The target was a bacterial CopC domain-containing protein.

Target sequence: MQFMRMTGQALSIGLILSVLSVQALGHSALKGSFPAKGSELNVRPDTISLEFNGPVRLVKFELTVGGNKISTDFLAAAEPLGSYEISVGESSIGQFEADFSIIGADGHLVRDTLSFSVK

Starting minibinder: NEDEELDEFLQMILIILLFILTRLIQIENRLRAQGGGGENSALLKIVIKIKEKIQEIIDKIIEIIWEIDERMERRARARRASGESGEDEEEAQ

Structure prediction before any mutation:
């Protein structure tokens, strides 16, 4: 009897999609980066590169090291691009966190974080 | 529903501001290429200041959109929790 399974599957699929949507926020559109997520570098990078699965508008990018804000050349993008390179200003070594926001082709705002460390 | 309408409105405003910002960047680039003679230097400073203010407004709108999205998500989770409790009622229907 497939009726009860279909009802249970529909509810389970809805819950799974909701959970996957929350978990996928960290995977939303971002295909890759330099530095890679969670990486450890021996040399401070001069640029941060973000590569997305498709064209997105990068509308916010904040970089910190140990909680201290670091200057970048970031300017919000009006035209969607598949990749971005952002110059990193003077900074110390330590734990870097880049908090950024994109608007996808469907107009939805998505926030994500890129973390890496520099020794 | 009101949060959904506000979210869509703010995203529309955000896109308009992004196009304005792009135009300001183009103007800034032209002024820099023309050199720093008097009038152009003063105009460049004004354009940079306006650009910075527009970016600040964009940042504020992004934070508001995020707060609205979190509010809508909390409501959606609360509705799912009620729906899960209501599954027993659904069987009675």
């Amino acid at each position: 009897m497939q009726f009860m399974r279909m009802t249970g599957q529909a509810l389970s699929i809805g819950l799974i999609l909701s959970v996957l949507s929350v978990q996928a926020l960290g995977h939303s559109a971002l295909k890759g980066s330099f530095p890679a997520k969670g990486s450890e570098l021996n040399v401070r990078p001069d640029t941060i590169s973000l590569e997305f699965n498709g064209p997105v508008r990068l509308v916010k990018f904040e970089l910190t090291v140990g909680g201290n804000k670091i200057s970048t050349d970031f300017l919000a993008a009006a035209e969607p691009l598949g990749s971005y390179e952002i110059s990193v200003g003077e900074s110390s070594i330590g734990q870097f966190e880049a908090d950024f926001s994109i608007i996808g082709a469907d107009g939805h705002l998505v926030r994500d974080t890129l973390s890496f460390s520099v020794k | 529903n009101e949060d959904e309408e506000l979210d869509e409105f703010l995203q529309m405003i955000l896109i308009i501001l992004l196009f304005i910002l792009t135009r300001l960047i183009q103007i800034e680039n032209r002024l820099r290429a023309q050199g720093g003679g008097g009038e152009n230097s003063a105009l460049l400073k004004i354009v940079i200041k306006i650009k910075e203010k527009i970016q600040e407004i964009i940042d504020k709108i992004i934070e508001i959109i995020w707060e609205i999205d979190e509010r809508m998500e909390r409501r959606a989770r609360a509705r799912r929790a009620s729906g899960e409790s209501g599954e027993d009622e659904e069987e009675a229907q």

All structures and binding outcomes here were computed, with no experimental measurements behind them.

## Variant 1: L18->Y + E63->W

Aromatic side chains replaced the binder's L18, on helix 1, and E63, on helix 2. Neither had known contacts, since the starting design could not be placed reliably on the target. The model said the pair weakened the interface, so the starting design remained the baseline. The variant's placement was also uncertain, leaving no contacts to explain the result.

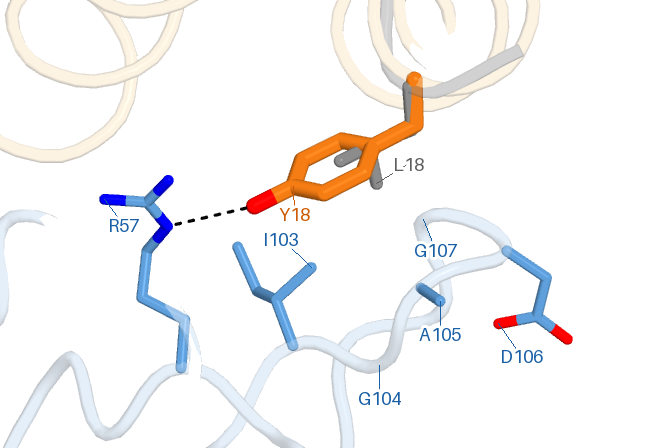
L18->Y near target R57, I103 and G107, with the old binder laid onto the new pose, the old side chain gray, the new one orange and target residues blue. In every panel, a dashed line is a polar contact in that particular model; the discussion ignores those that don't recur across predictions.

## Variant 2: E73->A + S82->A

Alanines replaced E73 and S82, both late in helix 2 and without known partners. Relative to the baseline, this made a roughly equivalent predicted binder, which was not kept. Neither alanine touched the target consistently, probably because both lay outside the interface.

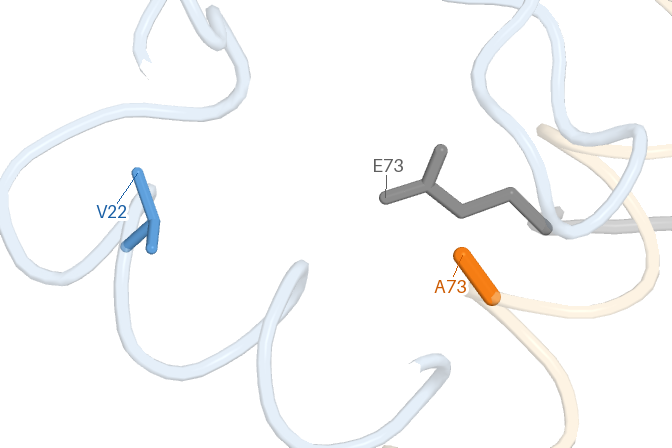
E73->A, shown with target V22.

## Variant 3: I25->R + K51->M

These replacements added a positive charge to helix 1 and removed one from helix 2, at positions with no established contacts. The predicted effect on binding was favorable, and the variant became the baseline.

Both R25 and M51 settled against target L75. Methionine and the hydrocarbon stem of arginine can each cover a leucine, so they may have formed a hydrophobic anchor, though their contributions could not be separated.

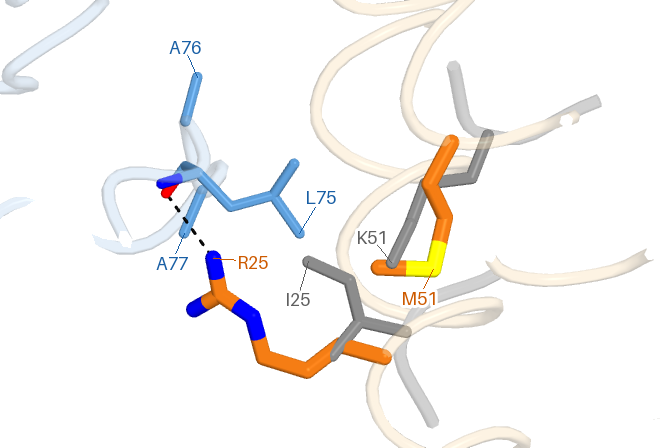
I25->R + K51->M beside target L75, A76 and A77.

## Variant 4: M51->V + D59->R

On helix 2, M51 had rested on target L75, while D59 sat near the similarly charged target E62. In the model, replacing them weakened the interface.

V51 made no lasting contact, and R59 only grazed target E62. The binder shifted, losing L21's contact with target A76 and E63's salt bridge to target K60. Valine was probably too short to reach the leucine, and the charge reversal produced no compensating salt bridge.

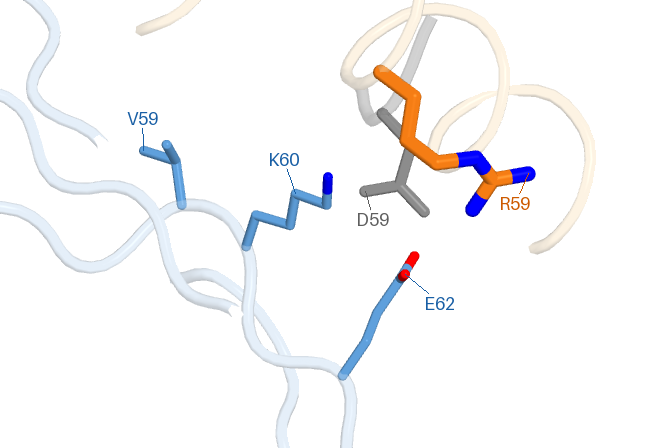
D59->R with target V59, K60 and E62.

## Variant 5: F19->Y + M51->W

F19, on helix 1, had leaned on target A78, and M51 on target L75. Enlarging both made a poorer predicted binder than the baseline.

Y19 kept its partner and added packing and a hydrogen bond with target E79, while W51 still met target L75. These contacts did not explain the decline, although a rigid indole may have fitted less comfortably than flexible methionine.

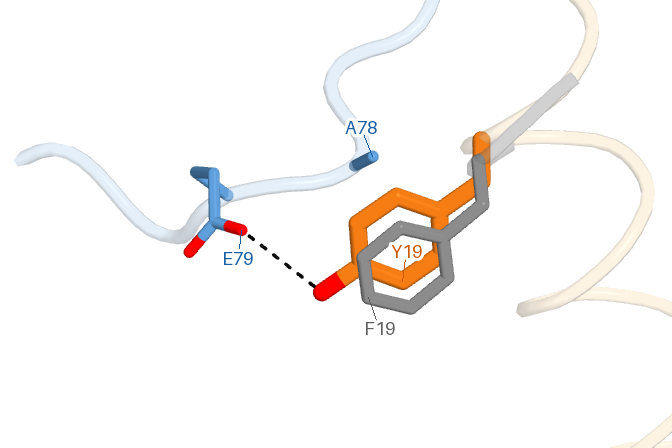
F19->Y next to target A78 and E79.

## Variant 6: L21->F + E63->D

L21, on helix 1, had covered target L75 and A76, and E63 had formed salt bridges with target K60 and R111. The computed effect of replacing both was severely detrimental.

No reliable binding arrangement remained. Phenylalanine may have crowded a site sized for leucine, or aspartate may have held its charge too far from the basic partners.

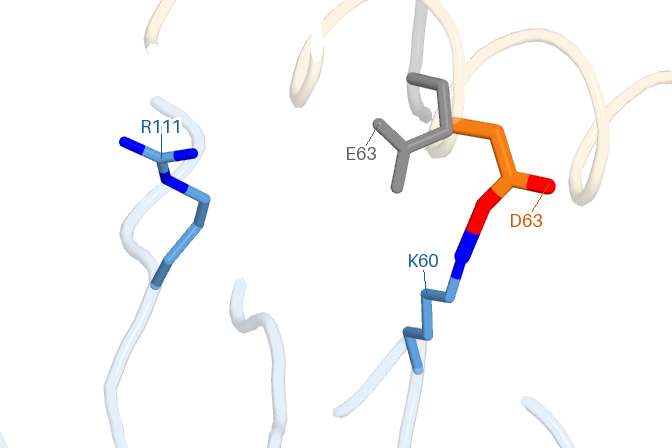
E63->D with target K60 and R111.

## Variant 7: L14->F + L21->W

Two helix 1 leucines became aromatic: L14, which had brushed target I103, and L21, which had lain against target L75 and A76. The model said this greatly weakened the interface.

The binder could no longer be placed with confidence. As in variant 6, a ring occupied position 21, suggesting limited room there, though neither variant tested that alone.

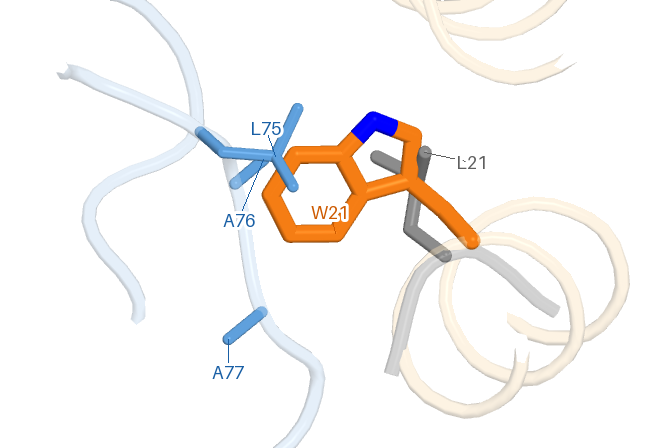
L21->W laid onto the baseline pose, beside target L75, A76 and A77.

## Variant 8: I62->Y

I62, on helix 2, had nestled against V59 and L109 in the target's strands. Tyrosine here made a far poorer predicted binder than the baseline.

This single replacement was enough to leave the docking uncertain. The hydrophobic strand surface likely suited a compact aliphatic side chain and could not accommodate a long ring with a polar tip.

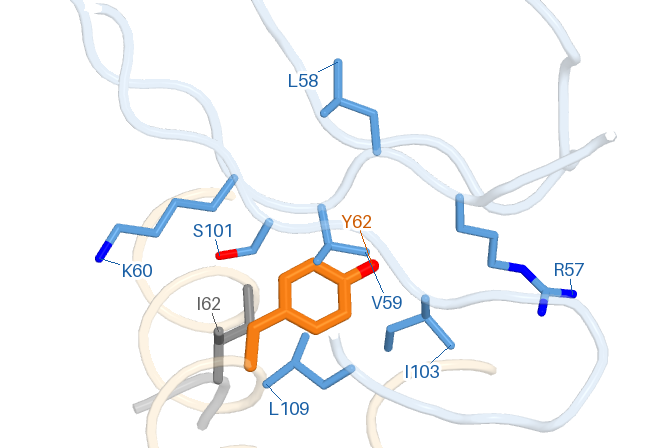
I62->Y laid onto the baseline pose, among target V59, K60, S101 and L109.

## Variant 9: L21->I + Q55->I

L21 had contacted target L75 and A76, while Q55, on helix 2, hydrogen-bonded to the backbone of that same A76. The predicted effect of two isoleucines was about neutral, and the baseline stayed.

I21 lightly touched its old partners, and I55 skimmed target L75. Keeping a similar size may have made the replacements tolerable, but the contacts did not show why losing the hydrogen bond cost so little.

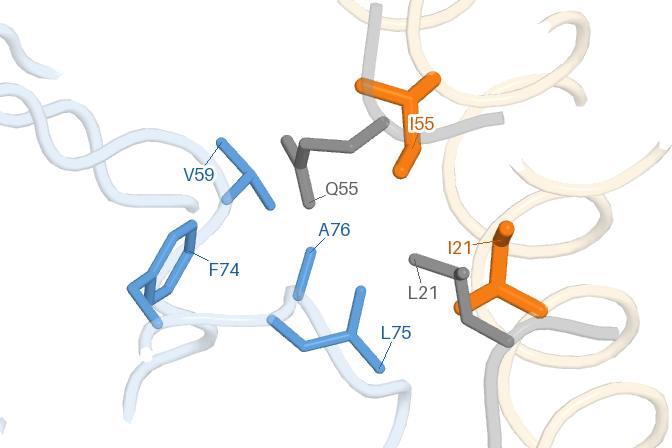
L21->I + Q55->I around target V59, F74, L75 and A76.

## Variant 10: Q55->L + I58->A

Q55 had bonded to the target backbone at A76, and I58, a turn along helix 2, had made glancing contact with target V59. According to the model, the replacements weakened the interface.

The variant had no dependable placement. Because position 55 had tolerated isoleucine, lost hydrophobic bulk at 58 was a plausible cause, although leucine's different shape could also have mattered.

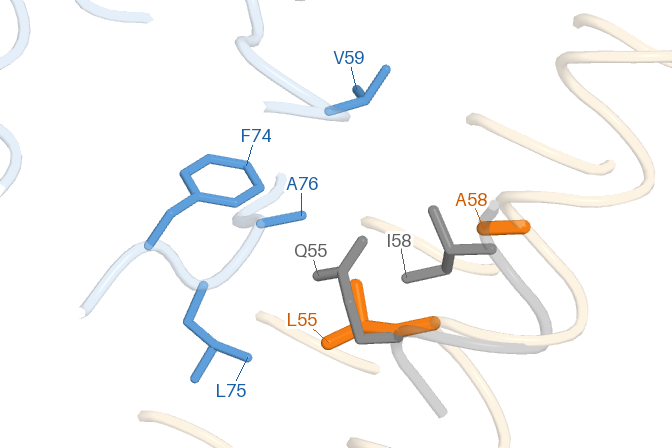
Q55->L + I58->A near target V59, F74, L75 and A76.

## Variant 11: M51->W

Tryptophan again replaced the binder methionine lying against target L75, this time alone. Relative to the baseline, it made a poorer predicted binder.

Its position on the target was uncertain. Together with variants 4 and 5, this suggested that position 51 needed reach without bulk, which methionine's unbranched chain supplied.

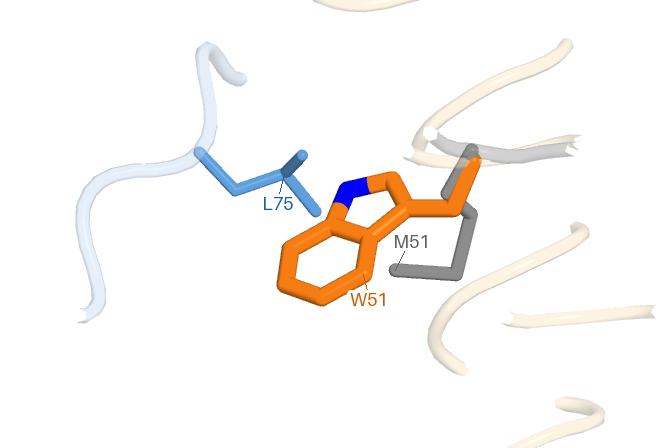
M51->W laid onto the baseline pose, next to target L75.

## Variant 12: T22->V + R25->V

On helix 1, T22 had hydrogen-bonded to the backbone of target A78, and R25 had stretched across target L75. The modelled effect of two valines was detrimental.

Each valine still touched the same target residue, but V22 had no hydroxyl to offer and V25 was much shorter than arginine. Either difference could have loosened the hold on this target loop.

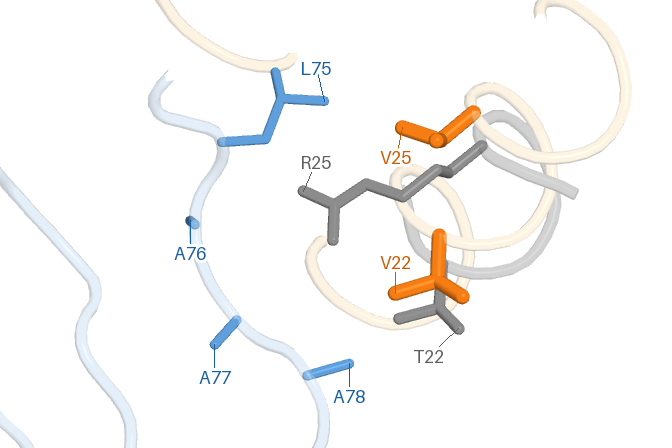
T22->V + R25->V along target L75 to A78.

## Variant 13: Q11->F

Q11, early in helix 1, had made a hydrogen bond to the backbone of target G107. The model said phenylalanine strengthened the interface, and this variant became the baseline.

F11 lay against target I103 and G107, and binder D59 gained contact with target K60. Burying nonpolar surface apparently outweighed losing the glutamine's bond, along with binder L21's contact with target A76, T22's hydrogen bond to target A78 and E63's salt bridge to target K60.

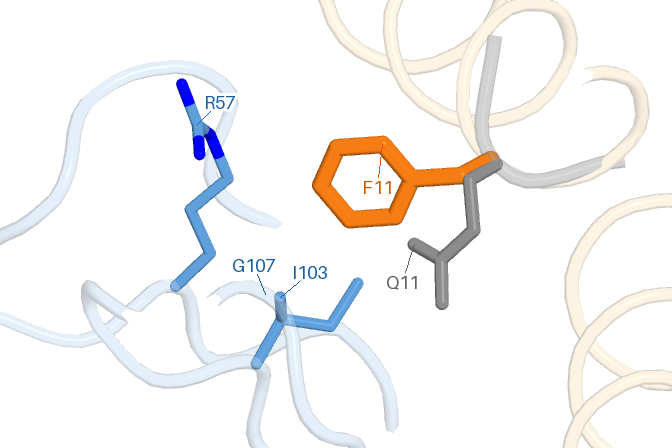
Q11->F with target R57, I103 and G107.

## Variant 14: I62->R + E63->R

In this baseline, I62 sat against target V59, S101 and L109, and E63 paired with target R111. Arginines at both positions made a far poorer predicted binder.

No trustworthy pose emerged. The likely problems were a charge forced onto a hydrophobic patch and repulsion from target K60 and R111.

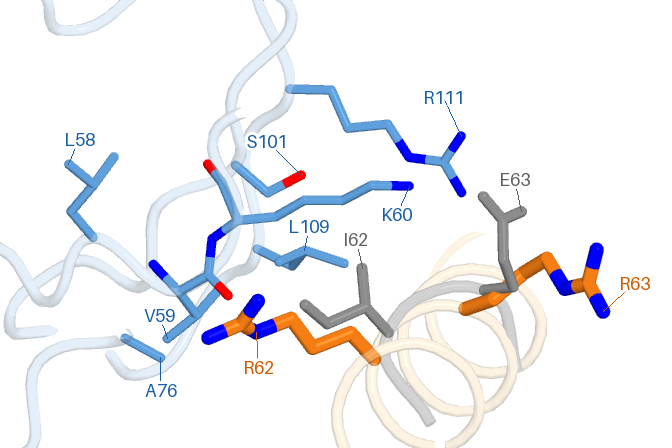
I62->R + E63->R laid onto the baseline pose, facing target V59, K60, L109 and R111.

## Variant 15: Q55->I

Binder Q55, now hydrogen-bonded to the backbone of target V59, was replaced alone. The computed effect on binding was roughly neutral, so glutamine stayed.

I55 leaned on target L75 and the binder shifted. Its L21 and M51 gained contact with target A76 and L75 respectively, and its T22 recovered the bond to target A78, while its D59 left target K60. Gains and losses seemed to cancel.

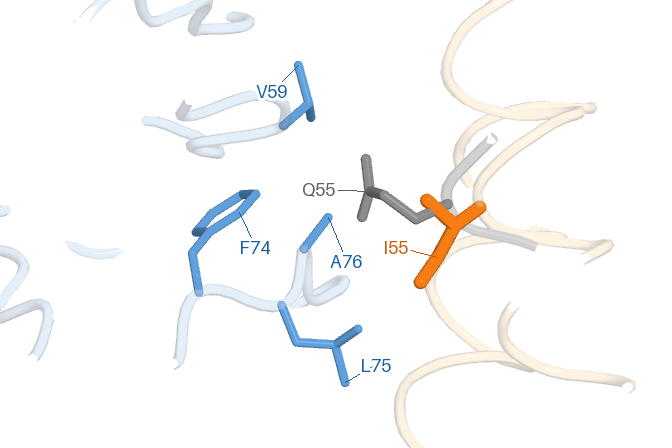
Q55->I beside target V59, F74, L75 and A76.

## Variant 16: L14->F + I15->Y

On helix 1, L14 had rested on target I103 and I15 on target R57. In the model, two aromatics here greatly strengthened the interface, and both entered the baseline.

F14 spread across target R57, V59 and I103, whereas Y15 only brushed R57 and I103. As the pose shifted, binder L18 moved from target V59 and A78 to R57, binder T22 took over from F19 against target A78, and binder M51 met target L75.

The contacts pointed to F14, whose flat ring suited both aliphatic residues and an arginine, though it was not tested alone. They also made W21 the likelier problem in variant 7.

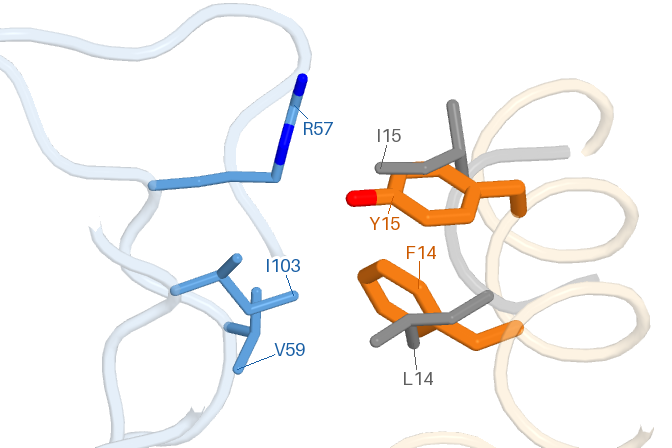
L14->F + I15->Y with target R57, V59 and I103.

## Variant 17: F14->L + D59->N

F14, which had spanned target R57, V59 and I103, reverted to leucine, and binder D59, against target K60, lost its charge. This made a poorer predicted binder than the baseline.

L14 scarcely reached target I103, while N59 kept its partner. Binder Y15 settled onto target I103, L18 returned from target R57 to V59, E63 regained its bridge to target K60, and T22 left target A78. The result supported a role for the ring at 14, although D59->N could have contributed.

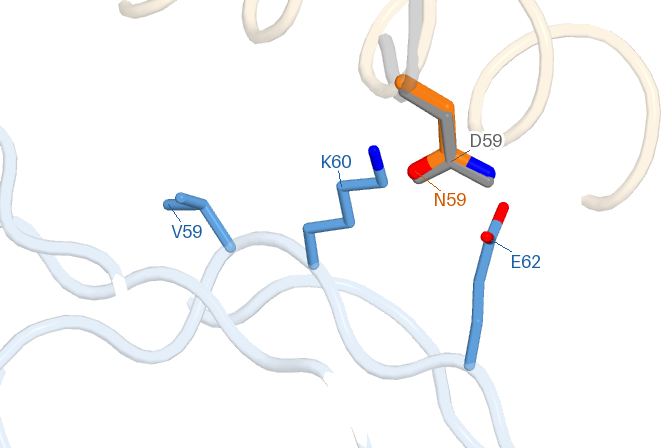
D59->N near target V59, K60 and E62.

## What this target wants

Variant 16 was the best design, predicted to bind far better than the start. It carried Q11->F + L14->F + I15->Y + I25->R + K51->M, and its interface was modelled with confidence.

Final sequence: NEDEELDEFLFMIFYILLFILTRLRQIENRLRAQGGGGENSALLKIVIKIMEKIQEIIDKIIEIIWEIDERMERRARARRASGESGEDEEEAQ

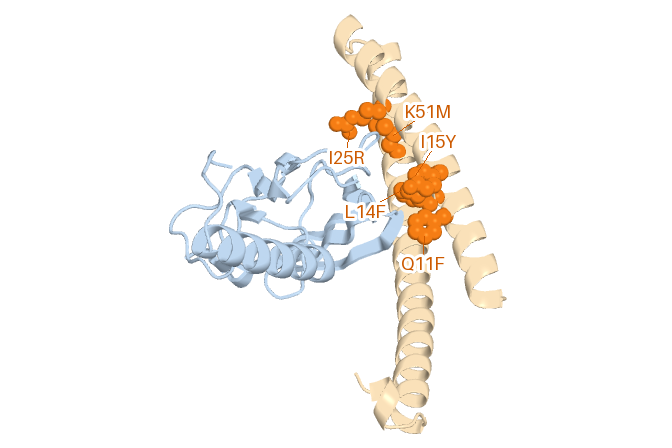
The final complex, with the target pale blue, the binder pale orange and side chains that differ from the start as orange spheres.

The predictions favored covering three target patches. Around target R57, V59 and I103, they preferred phenylalanine at binder positions 11 and 14, with L18 alongside. At the target loop from L75 to A78, they favored slimmer side chains: leucine-sized at binder position 21, long and flexible at 25 and 51, and threonine at 22. Binder Q55 bonded to the backbone of target V59 and A76, although isoleucine had served about equally well in earlier baselines.

On the strands around target L109, the predictions favored a compact hydrophobic residue at binder position 62. The binder's I65 and W66 extended that contact, and its D59 lay against target K60.

They argued against rings at binder positions 21, 51 and 62, shortened side chains at 25, 51, 58 and 63, and positive charges facing target K60 and R111. Of those warnings, only the rings at 51 and 62 were tested alone, so the rest remain inferences from paired replacements.